The target is a DUF493 domain-containing protein from the Bacteroidota/Chlorobiota group.

Target sequence: MKLKGKIKSNGIGKQAKDFNKEQVNYPITFNFKAMMDAHIDDDENKQSLAEAFNKFDIKHSYTDKKISSKGTYVSFTYKITIVSKQIMNEFYAHLKTVNGLKFAL

Starting nanobody, numbered sequentially along its chain: QVQLQESGGGLVQAGGSLKLSCTASGLTFIEYQVGWFRQIARKKREFVASIVGPGGFTNYLDSVKGRFIISRDDAKNTLYLQMNSLKPEDTAVYYCAALADLEEDFVAGNVDYWGQGTQVTVSS

Predicted complex (target, then binder):
């Protein structure tokens, strides 16, 4: 299936990237969000994300944290730069193995 | 207008399998937190499985891990739940659910859109 849109948010709004489109120009800098298990300490969650960024030499800058209303997730936001579609695909595949990661946007 | 329509429920013997489907109109599943909840009689709806975002990140209720597989066909805007090794305690009405806020907890109280439900009955 060809995906053309962004994931819509109910006015509180975060936009997921559709990295399957060939129109994405690399390098791309964007706001990356990871929803992490809130039962894991913030520093441990941030370390797991830093290790993932560093594995692919991804430049990153932490910007924000937000806790979900039921406290199940903590969202960590980073400004990151990804240099190629290959790195993008490999990074997102790797994220599925990161301890504590529920999903990433 | 948003509509979610489940299908694929029915009666099955313990150890059997069923595959549920949910089609959507008025929304695109890849843009939402989407998944399945179930309601066992006289109890609150409980989370079963979810799939989120273009990356297809999945999460499962512990008691269904390894038995249930959620998937999404983005070309058909259709959500699936493959249920294997079914047990009598899986008997419930199963609901397709969508939540627009991607940073919010995917729990029954936060769900924006529900399907009508499909009955799954597992006999011993």
């Amino acid at each position: 299936m060809k995906l053309k849109g962004k994931i819509k948010s109910n006015g509180i709004g975060k936009q997921a990237k559709d990295f399957n489109k060939e129109q994405v120009n690399y390098p791309i800098t964007f706001n990356f969000k990871a929803m992490m298990d809130a039962h894991i300490d913030d520093d441990e969650n941030k370390q797991s994300l830093a290790e993932a960024f560093n594995k692919f030499d991804i430049k990153h800058s932490y910007t924000d944290k937000k806790i979900s209303s039921k406290g199940t997730y903590v969202s960590f936001t980073y400004k990151i730069t990804i240099v190629s579609k290959q790195i993008m695909n490999e990074f997102y595949a790797h994220l599925k193995t990161v301890n504590g990661l529920k999903f990433a946007l | 207008q948003v509509q979610l329509q489940e299908s694929g429920g029915g009666l099955v013997q313990a150890g059997g399998s069923l595959k549920l489907s949910c089609t959507a109109s008025g929304l695109t599943f890849i843009e939402y937190q989407v998944g399945w909840f179930r309601q066992i009689a006289r109890k609150k709806r409980e989370f079963v499985a979810s799939i989120v975002g273009p990356g297809g990140f999945t999460n499962y209720l512990d008691s269904v891990k390894g038995r249930f597989i959620i998937s999404r066909d983005d070309a058909k805007n259709t959500l699936y739940l493959q249920m294997n090794s079914l047990k009598p305690e899986d008997t419930a009405v199963y609901y397709c659910a969508a939540l627009a806020d991607l940073e919010e907890d995917f729990v029954a109280g936060n769900v924006d859109y529900w399907g009508q439900g499909t009955q799954v009955t597992v006999s011993s």

All structures and binding effects here are computed rather than measured.

## Candidate 1: D105S

Binding-wise, the D105S variant in CDR3 is predicted to be about unchanged. The binder's Asp105 hydrogen-bonds to target Ser68 and Thr72 and to the backbone of the loop they belong to. Serine gives up the backbone bonds but keeps those to Ser68 and Thr72, and it leans on target Tyr73 as the binder resettles. Binder Asn110 also picks up target Lys70, while binder Glu103 loses its packing against Lys33. Gains and losses may simply cancel, and the starting design remains the baseline.

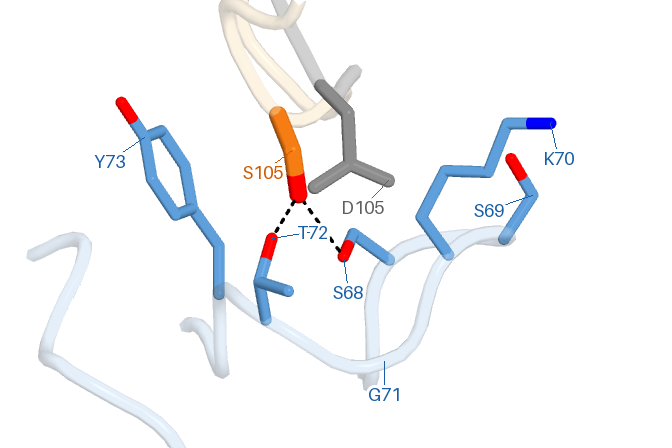
D105S beside target residues Ser68 to Tyr73, with the old side chain in gray, the new one in orange and the target's residues in blue. The close-ups each come from a single predicted structure, whose polar contacts are dashed; the text counts only contacts that most of the models share.

## Candidate 2: L102M

The L102M form of the binder is predicted to grip the target more tightly. This CDR3 position rests against target Leu105 both before and after, so the contacts don't explain the gain. Methionine is longer and more flexible than leucine and may fit that hydrophobic surface more comfortably. L102M joins the baseline.

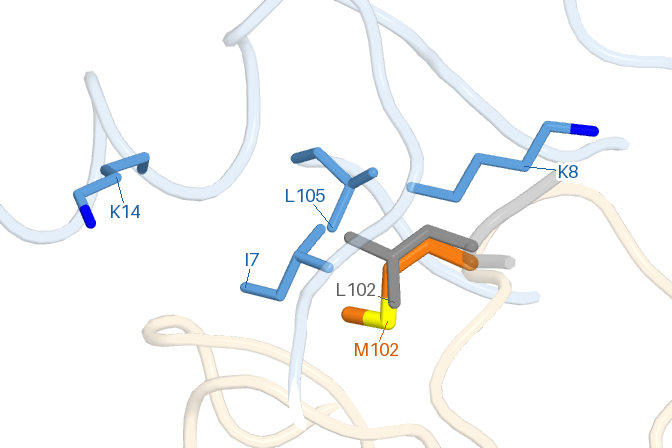
L102M with target Ile7, Lys8, Lys14 and Leu105.

## Candidate 3: V52W

The V52W mutant, in CDR2, looks like a big step backward in the prediction. Binder Val52 sits against the ring of target Phe103, and with tryptophan there, the binder can no longer be placed reliably on the target. Most likely a space that suits valine cannot take an indole, though there is no dependable structure to show a clash. We keep valine.

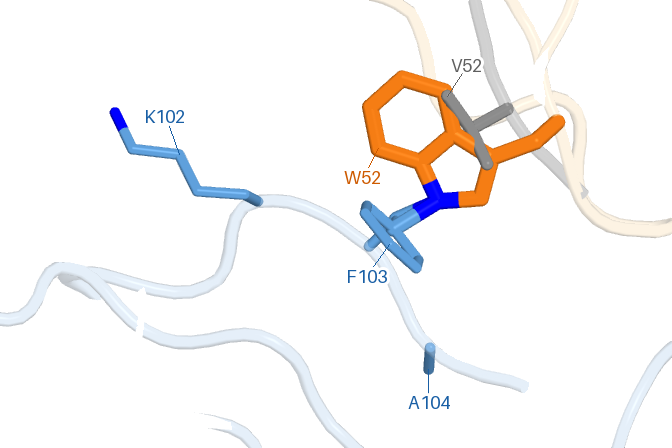
V52W with target Lys102, Phe103 and Ala104.

## Candidate 4: E103S

Against the baseline, E103S in CDR3 sharply lowers predicted affinity. Binder Glu103 forms salt bridges with target Lys33 and Lys66 and hydrogen-bonds to Ser75. Serine, short and neutral, only grazes this surface, and binder Asp105 also loses its bond to the backbone of target Thr72. The paired lysines appear to need a negative charge, so the glutamate stays.

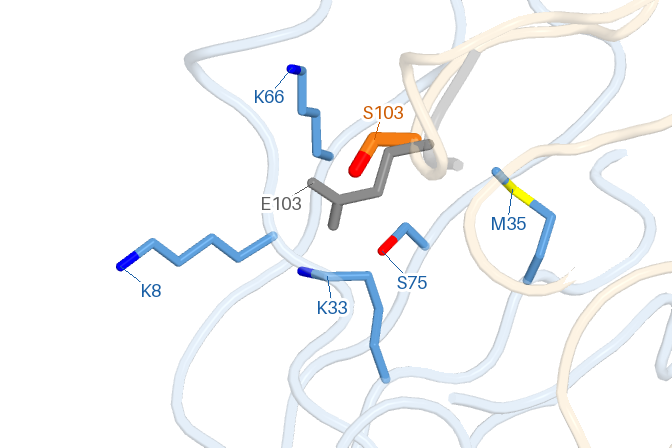
E103S with target Lys33, Met35, Lys66 and Ser75.

## Candidate 5: M102Y

On this prediction, M102Y would leave binding about the same. Where the binder's methionine meets target Leu105, tyrosine spreads over Ile12, Ala16 and Phe103 as well. The binder shifts, bringing its Pro54 against target Asp18. There is evidently room for a ring in the model, but the wider contact brings no advantage, perhaps because the rearrangement has its own cost. Met102 is retained.

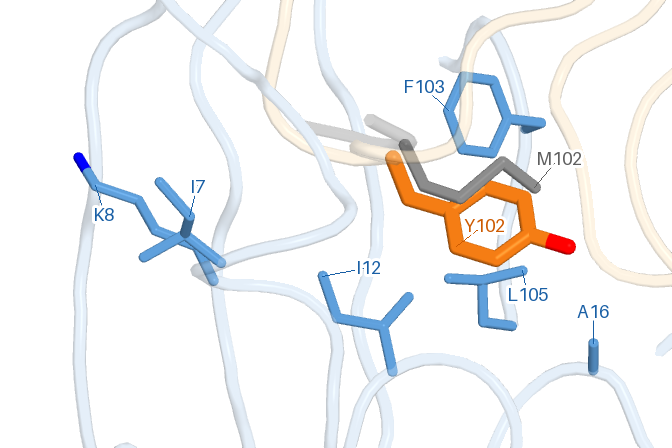
M102Y with target Ile12, Ala16, Phe103 and Leu105.

## Candidate 6: Q33T

Here Q33T, in CDR1, lowers predicted binding. Binder Gln33 lies against target Phe103, whereas the shorter, branched threonine makes no lasting contact. The effect extends to CDR3, where Glu103 loses its salt bridge to target Lys66 and its hold on Ser75. Glutamine may therefore both cover the aromatic ring and help position CDR3. It stays in the baseline.

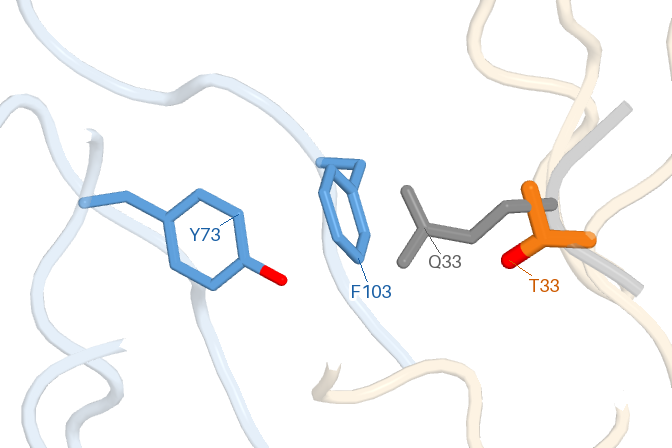
Q33T with target Tyr73 and Phe103.

## Candidate 7: D105E

Binding-wise, the D105E variant is predicted to be improved. Glutamate keeps the aspartate's hydrogen bonds to target Ser68 and Thr72 and its contact with Lys70. Its backbone partners change from Ser69, Lys70 and Thr72 to Lys70, Gly71 and Thr72, and it now also nestles against Ser68. The extra methylene plausibly seats the carboxylate better in this loop, a gain that serine could not offer. The baseline becomes L102M/D105E.

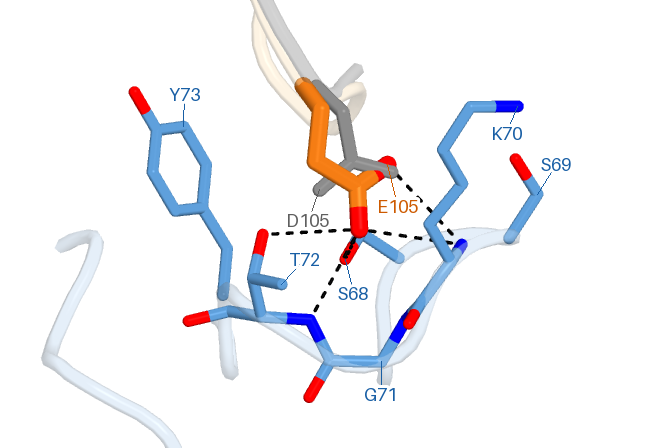
D105E with the target stretch from Ser68 to Tyr73.

## Candidate 8: E103D

The E103D form is predicted to grip the target about as tightly as the baseline. Aspartate loses the glutamate's packing against target Lys66 and Ser75, but preserves the salt bridges to Lys33 and Lys66 and the hydrogen bond to Ser75. Set beside E103S, this suggests that charge matters more than length here, perhaps because flexible lysines can adjust to either acid. Glu103 carries on.

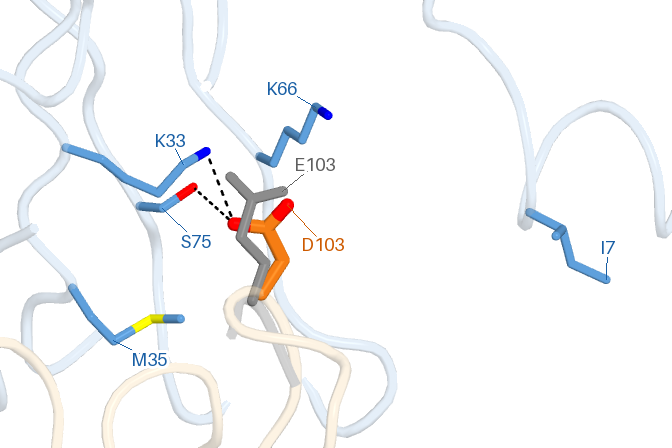
E103D with target Lys33, Met35, Lys66 and Ser75.

## Candidate 9: E105Q

Honestly, the modelled E105Q mutant looks like a step backward. Glutamine still hydrogen-bonds to target Thr72 and now touches Tyr73, but loses Ser68 and the loop backbone. Binder Asn59 also lets go of the backbone of target Lys102, and binder Glu104 loosens against Ser69, although Pro54 gains target Leu105.

An amide is probably a poorer partner than a carboxylate for this cluster of hydrogen-bond donors. Charge cannot be the whole story, since neutral serine matched aspartate, but serine did keep the Ser68 bond. We stay with Glu105.

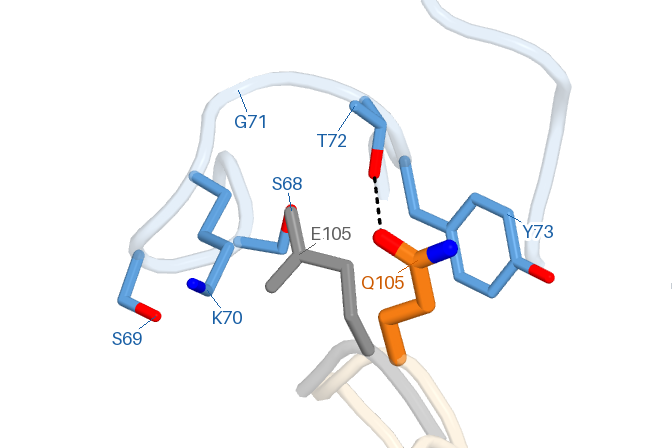
E105Q with target Ser68, Lys70, Gly71, Thr72 and Tyr73.

## Candidate 10: E104L

Relative to the baseline, E104L in CDR3 greatly lowers predicted affinity. Binder Glu104 hydrogen-bonds to both the side chain and the backbone of target Ser69. Leucine's side chain can make no such bonds and only brushes Ser69 and Tyr73. The binder moves, and its Glu103 loses target Lys66 and Ser75, so the size of the drop may reflect how these neighboring acids steady each other. The substitution is dropped.

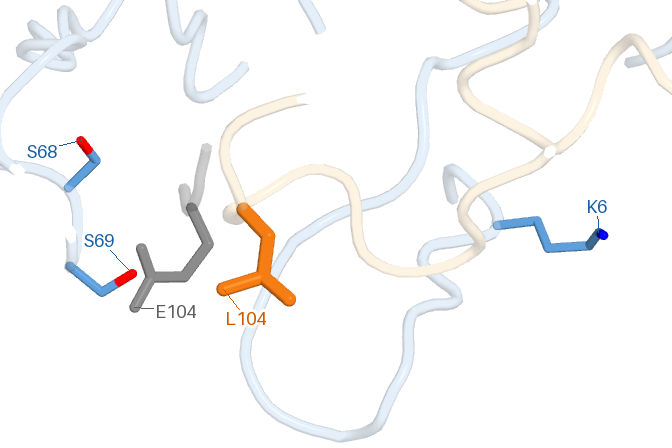
E104L with target Lys6, Ser68 and Ser69.

## Candidate 11: E31Y

On this prediction, E31Y in CDR1 would make binding essentially no different. Binder Glu31 is at the edge of the interface, only skimming target Ser9 and Lys17. Tyrosine reaches target Ala16, and a change in seating brings binder Met102 against Ile12. These additions may be too peripheral to count for much, and the baseline keeps Glu31.

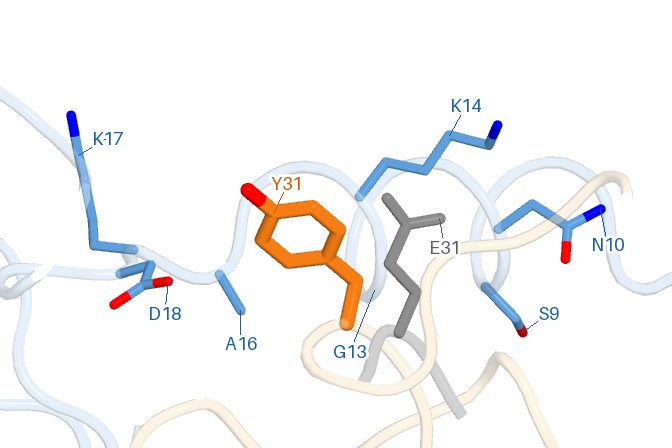
E31Y with target Ser9, Ala16 and Lys17 and their neighbors.

## Candidate 12: E31D

Here E31D keeps predicted binding steady. The shorter acid turns a glancing contact with target Lys17 into a salt bridge. An ion pair at the rim competes with water and restrains a mobile lysine, which could explain why it earns so little compared with those made by binder Glu103. The baseline is unchanged.

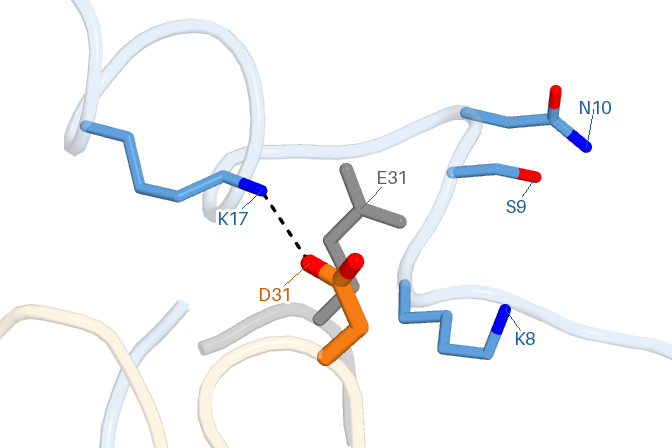
E31D with target Lys8, Ser9, Asn10 and Lys17.

## Candidate 13: G53A

Binding-wise, the G53A variant in CDR2 is predicted to be impaired. Binder Gly53 hardly reaches target Leu105, and alanine adds only a faint touch on Ala104. Binder Pro54 gains target Leu105 and binder Asp74 forms a salt bridge with Lys21, but Asn59 loses its bond to the backbone of target Lys102, as it did with E105Q. The methyl group may nudge CDR2 out of a shape that glycine allows. Glycine stays.

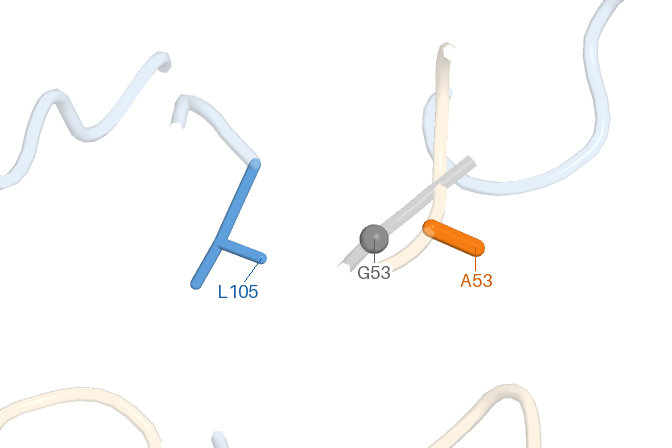
G53A with target Leu105.

## Candidate 14: V52W

The V52W form, now built on L102M/D105E, is predicted to grip the target far less tightly. Once again, replacing the valine that meets target Phe103 leaves no trustworthy arrangement of the complex. Having Glu105 in CDR3 does not compensate, which fits a local lack of room at binder position 52. Valine is kept.

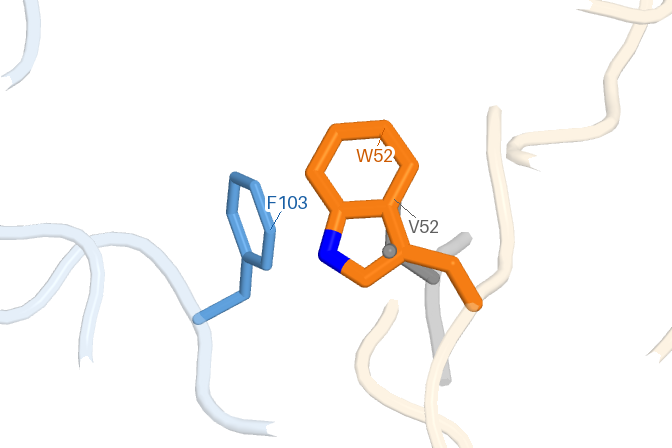
V52W with target Phe103.

## Candidate 15: P54K

The P54K mutant, in CDR2, looks like a wash in the prediction. Binder Pro54 rests against target Ala16 and Lys17, while lysine finds no stable partner and the binder settles a little differently. Losing those contacts costs nothing apparent, so they are probably minor, and the flexible lysine may just turn toward solvent. Proline remains.

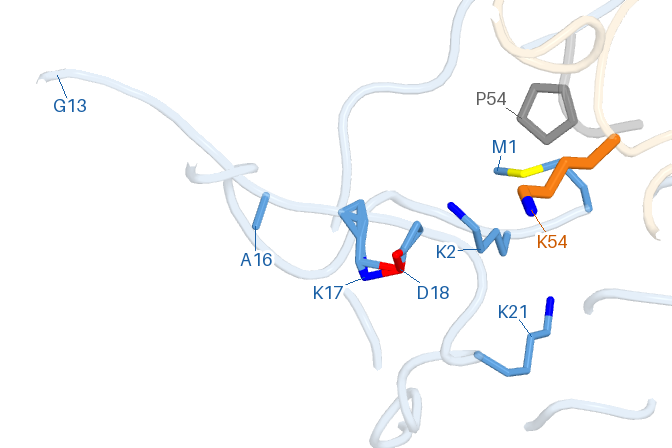
P54K with target Ala16, Lys17, Asp18 and Lys21.

## Candidate 16: T28L

Compared with the baseline, T28L in CDR1 lowers predicted affinity. Binder Thr28 has only a marginal contact with target Lys17, leucine has no persistent one, and the binder changes position. So small a contact hardly accounts for the loss. Threonine may help shape CDR1, but that is conjecture. The baseline keeps it.

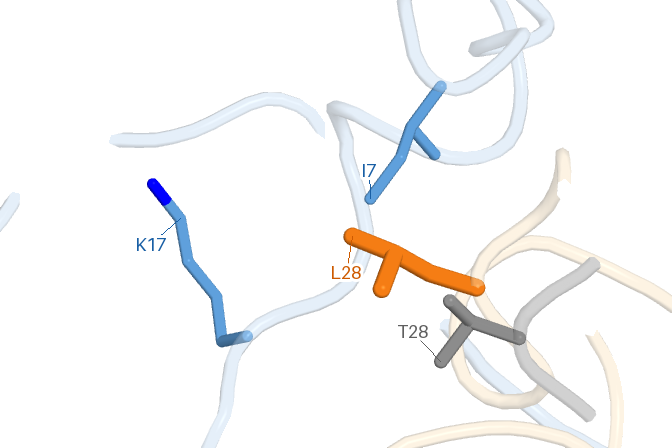
T28L with target Ile7 and Lys17.

## Candidate 17: G55Y

On this prediction, G55Y in CDR2 would make binding stronger. Binder Gly55 offers only a backbone hydrogen bond to target Lys96. Tyrosine preserves that bond and lays its ring against target Asn20 and Tyr92, while binder Glu103 gains a contact with Ile12. The ring probably fills unused space beside the target's helix, extending the patch that binder Phe57 already covers. The baseline becomes G55Y/L102M/D105E.

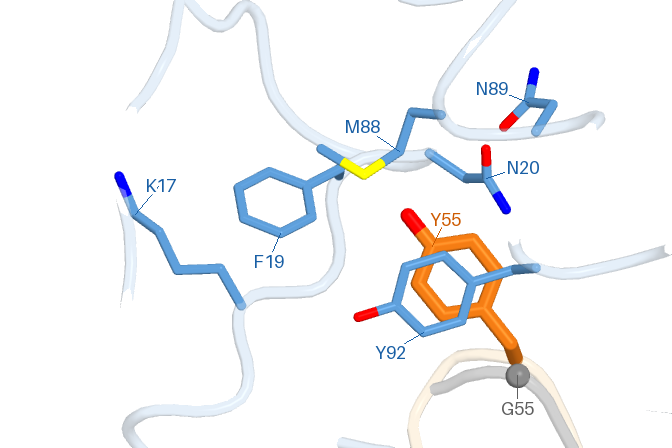
G55Y with target Asn20 and Tyr92 and nearby Phe19, Met88 and Asn89.

## Candidate 18: E31Q

Here E31Q leaves predicted binding where it is. In this baseline, binder Glu31 just skirts target Gly13 and Lys14, and glutamine is equally loose beside Gly11 and Gly13. With tyrosine, aspartate and glutamine all making little difference, this CDR1 position seems indifferent to both charge and size. The substitution is not carried forward.

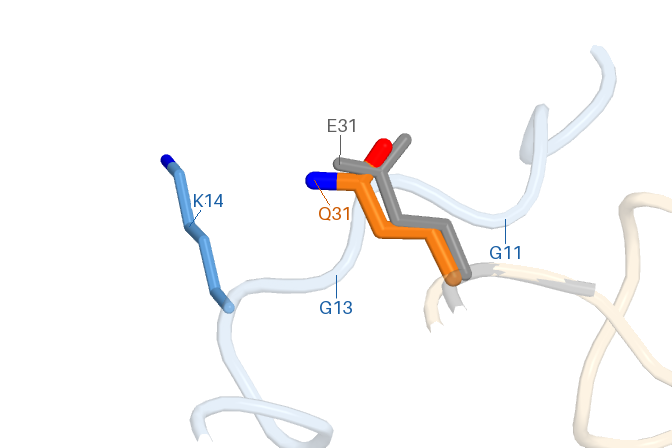
E31Q with target Gly11, Gly13 and Lys14.

## The resulting design

The best design overall is G55Y/L102M/D105E. It is predicted to bind far better than the starting nanobody, and its interface is modelled with confidence.

Final sequence: QVQLQESGGGLVQAGGSLKLSCTASGLTFIEYQVGWFRQIARKKREFVASIVGPYGFTNYLDSVKGRFIISRDDAKNTLYLQMNSLKPEDTAVYYCAALADMEEEFVAGNVDYWGQGTQVTVSS

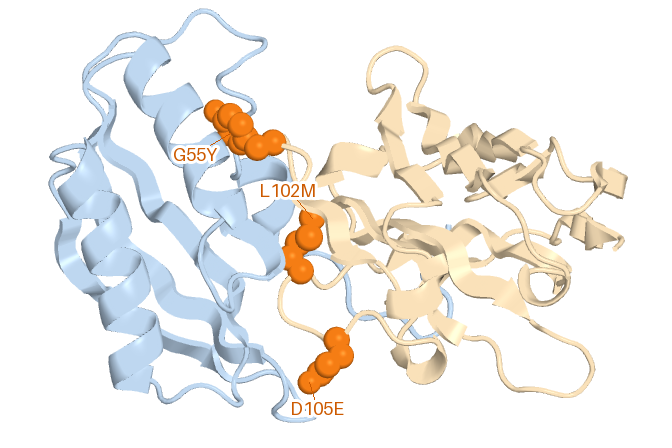
The whole final complex, with the target in pale blue, the binder in pale orange and the substituted side chains Tyr55, Met102 and Glu105 as orange spheres.

## What this target wants

The predictions favor an acidic run in CDR3. Binder position 103 needs a carboxylate, glutamate or aspartate, facing target Lys33 and Lys66. Position 104 favors glutamate bonded to Ser69, and position 105 does best with glutamate reaching into the loop from Ser68 to Thr72.

They also favor close hydrophobic packing next to that run. Binder Gln33 and the compact Val52 cover target Phe103, methionine or tyrosine at 102 meets target Leu105, and tyrosine at 55 lies against Asn20 and Tyr92. Binder Phe57 spans target Tyr92, Leu95, Lys96 and Phe103, and Asn59 bonds to the backbone of Lys102. Both look worth preserving, though neither was substituted.

The predictions argue most strongly against tryptophan at binder position 52, serine at 103 and leucine at 104. They also disfavor leucine at 28, threonine at 33, alanine at 53 and glutamine at 105. Positions 31 and 54 tolerate the substitutions tried, but offer no predicted gain, even where a new contact forms.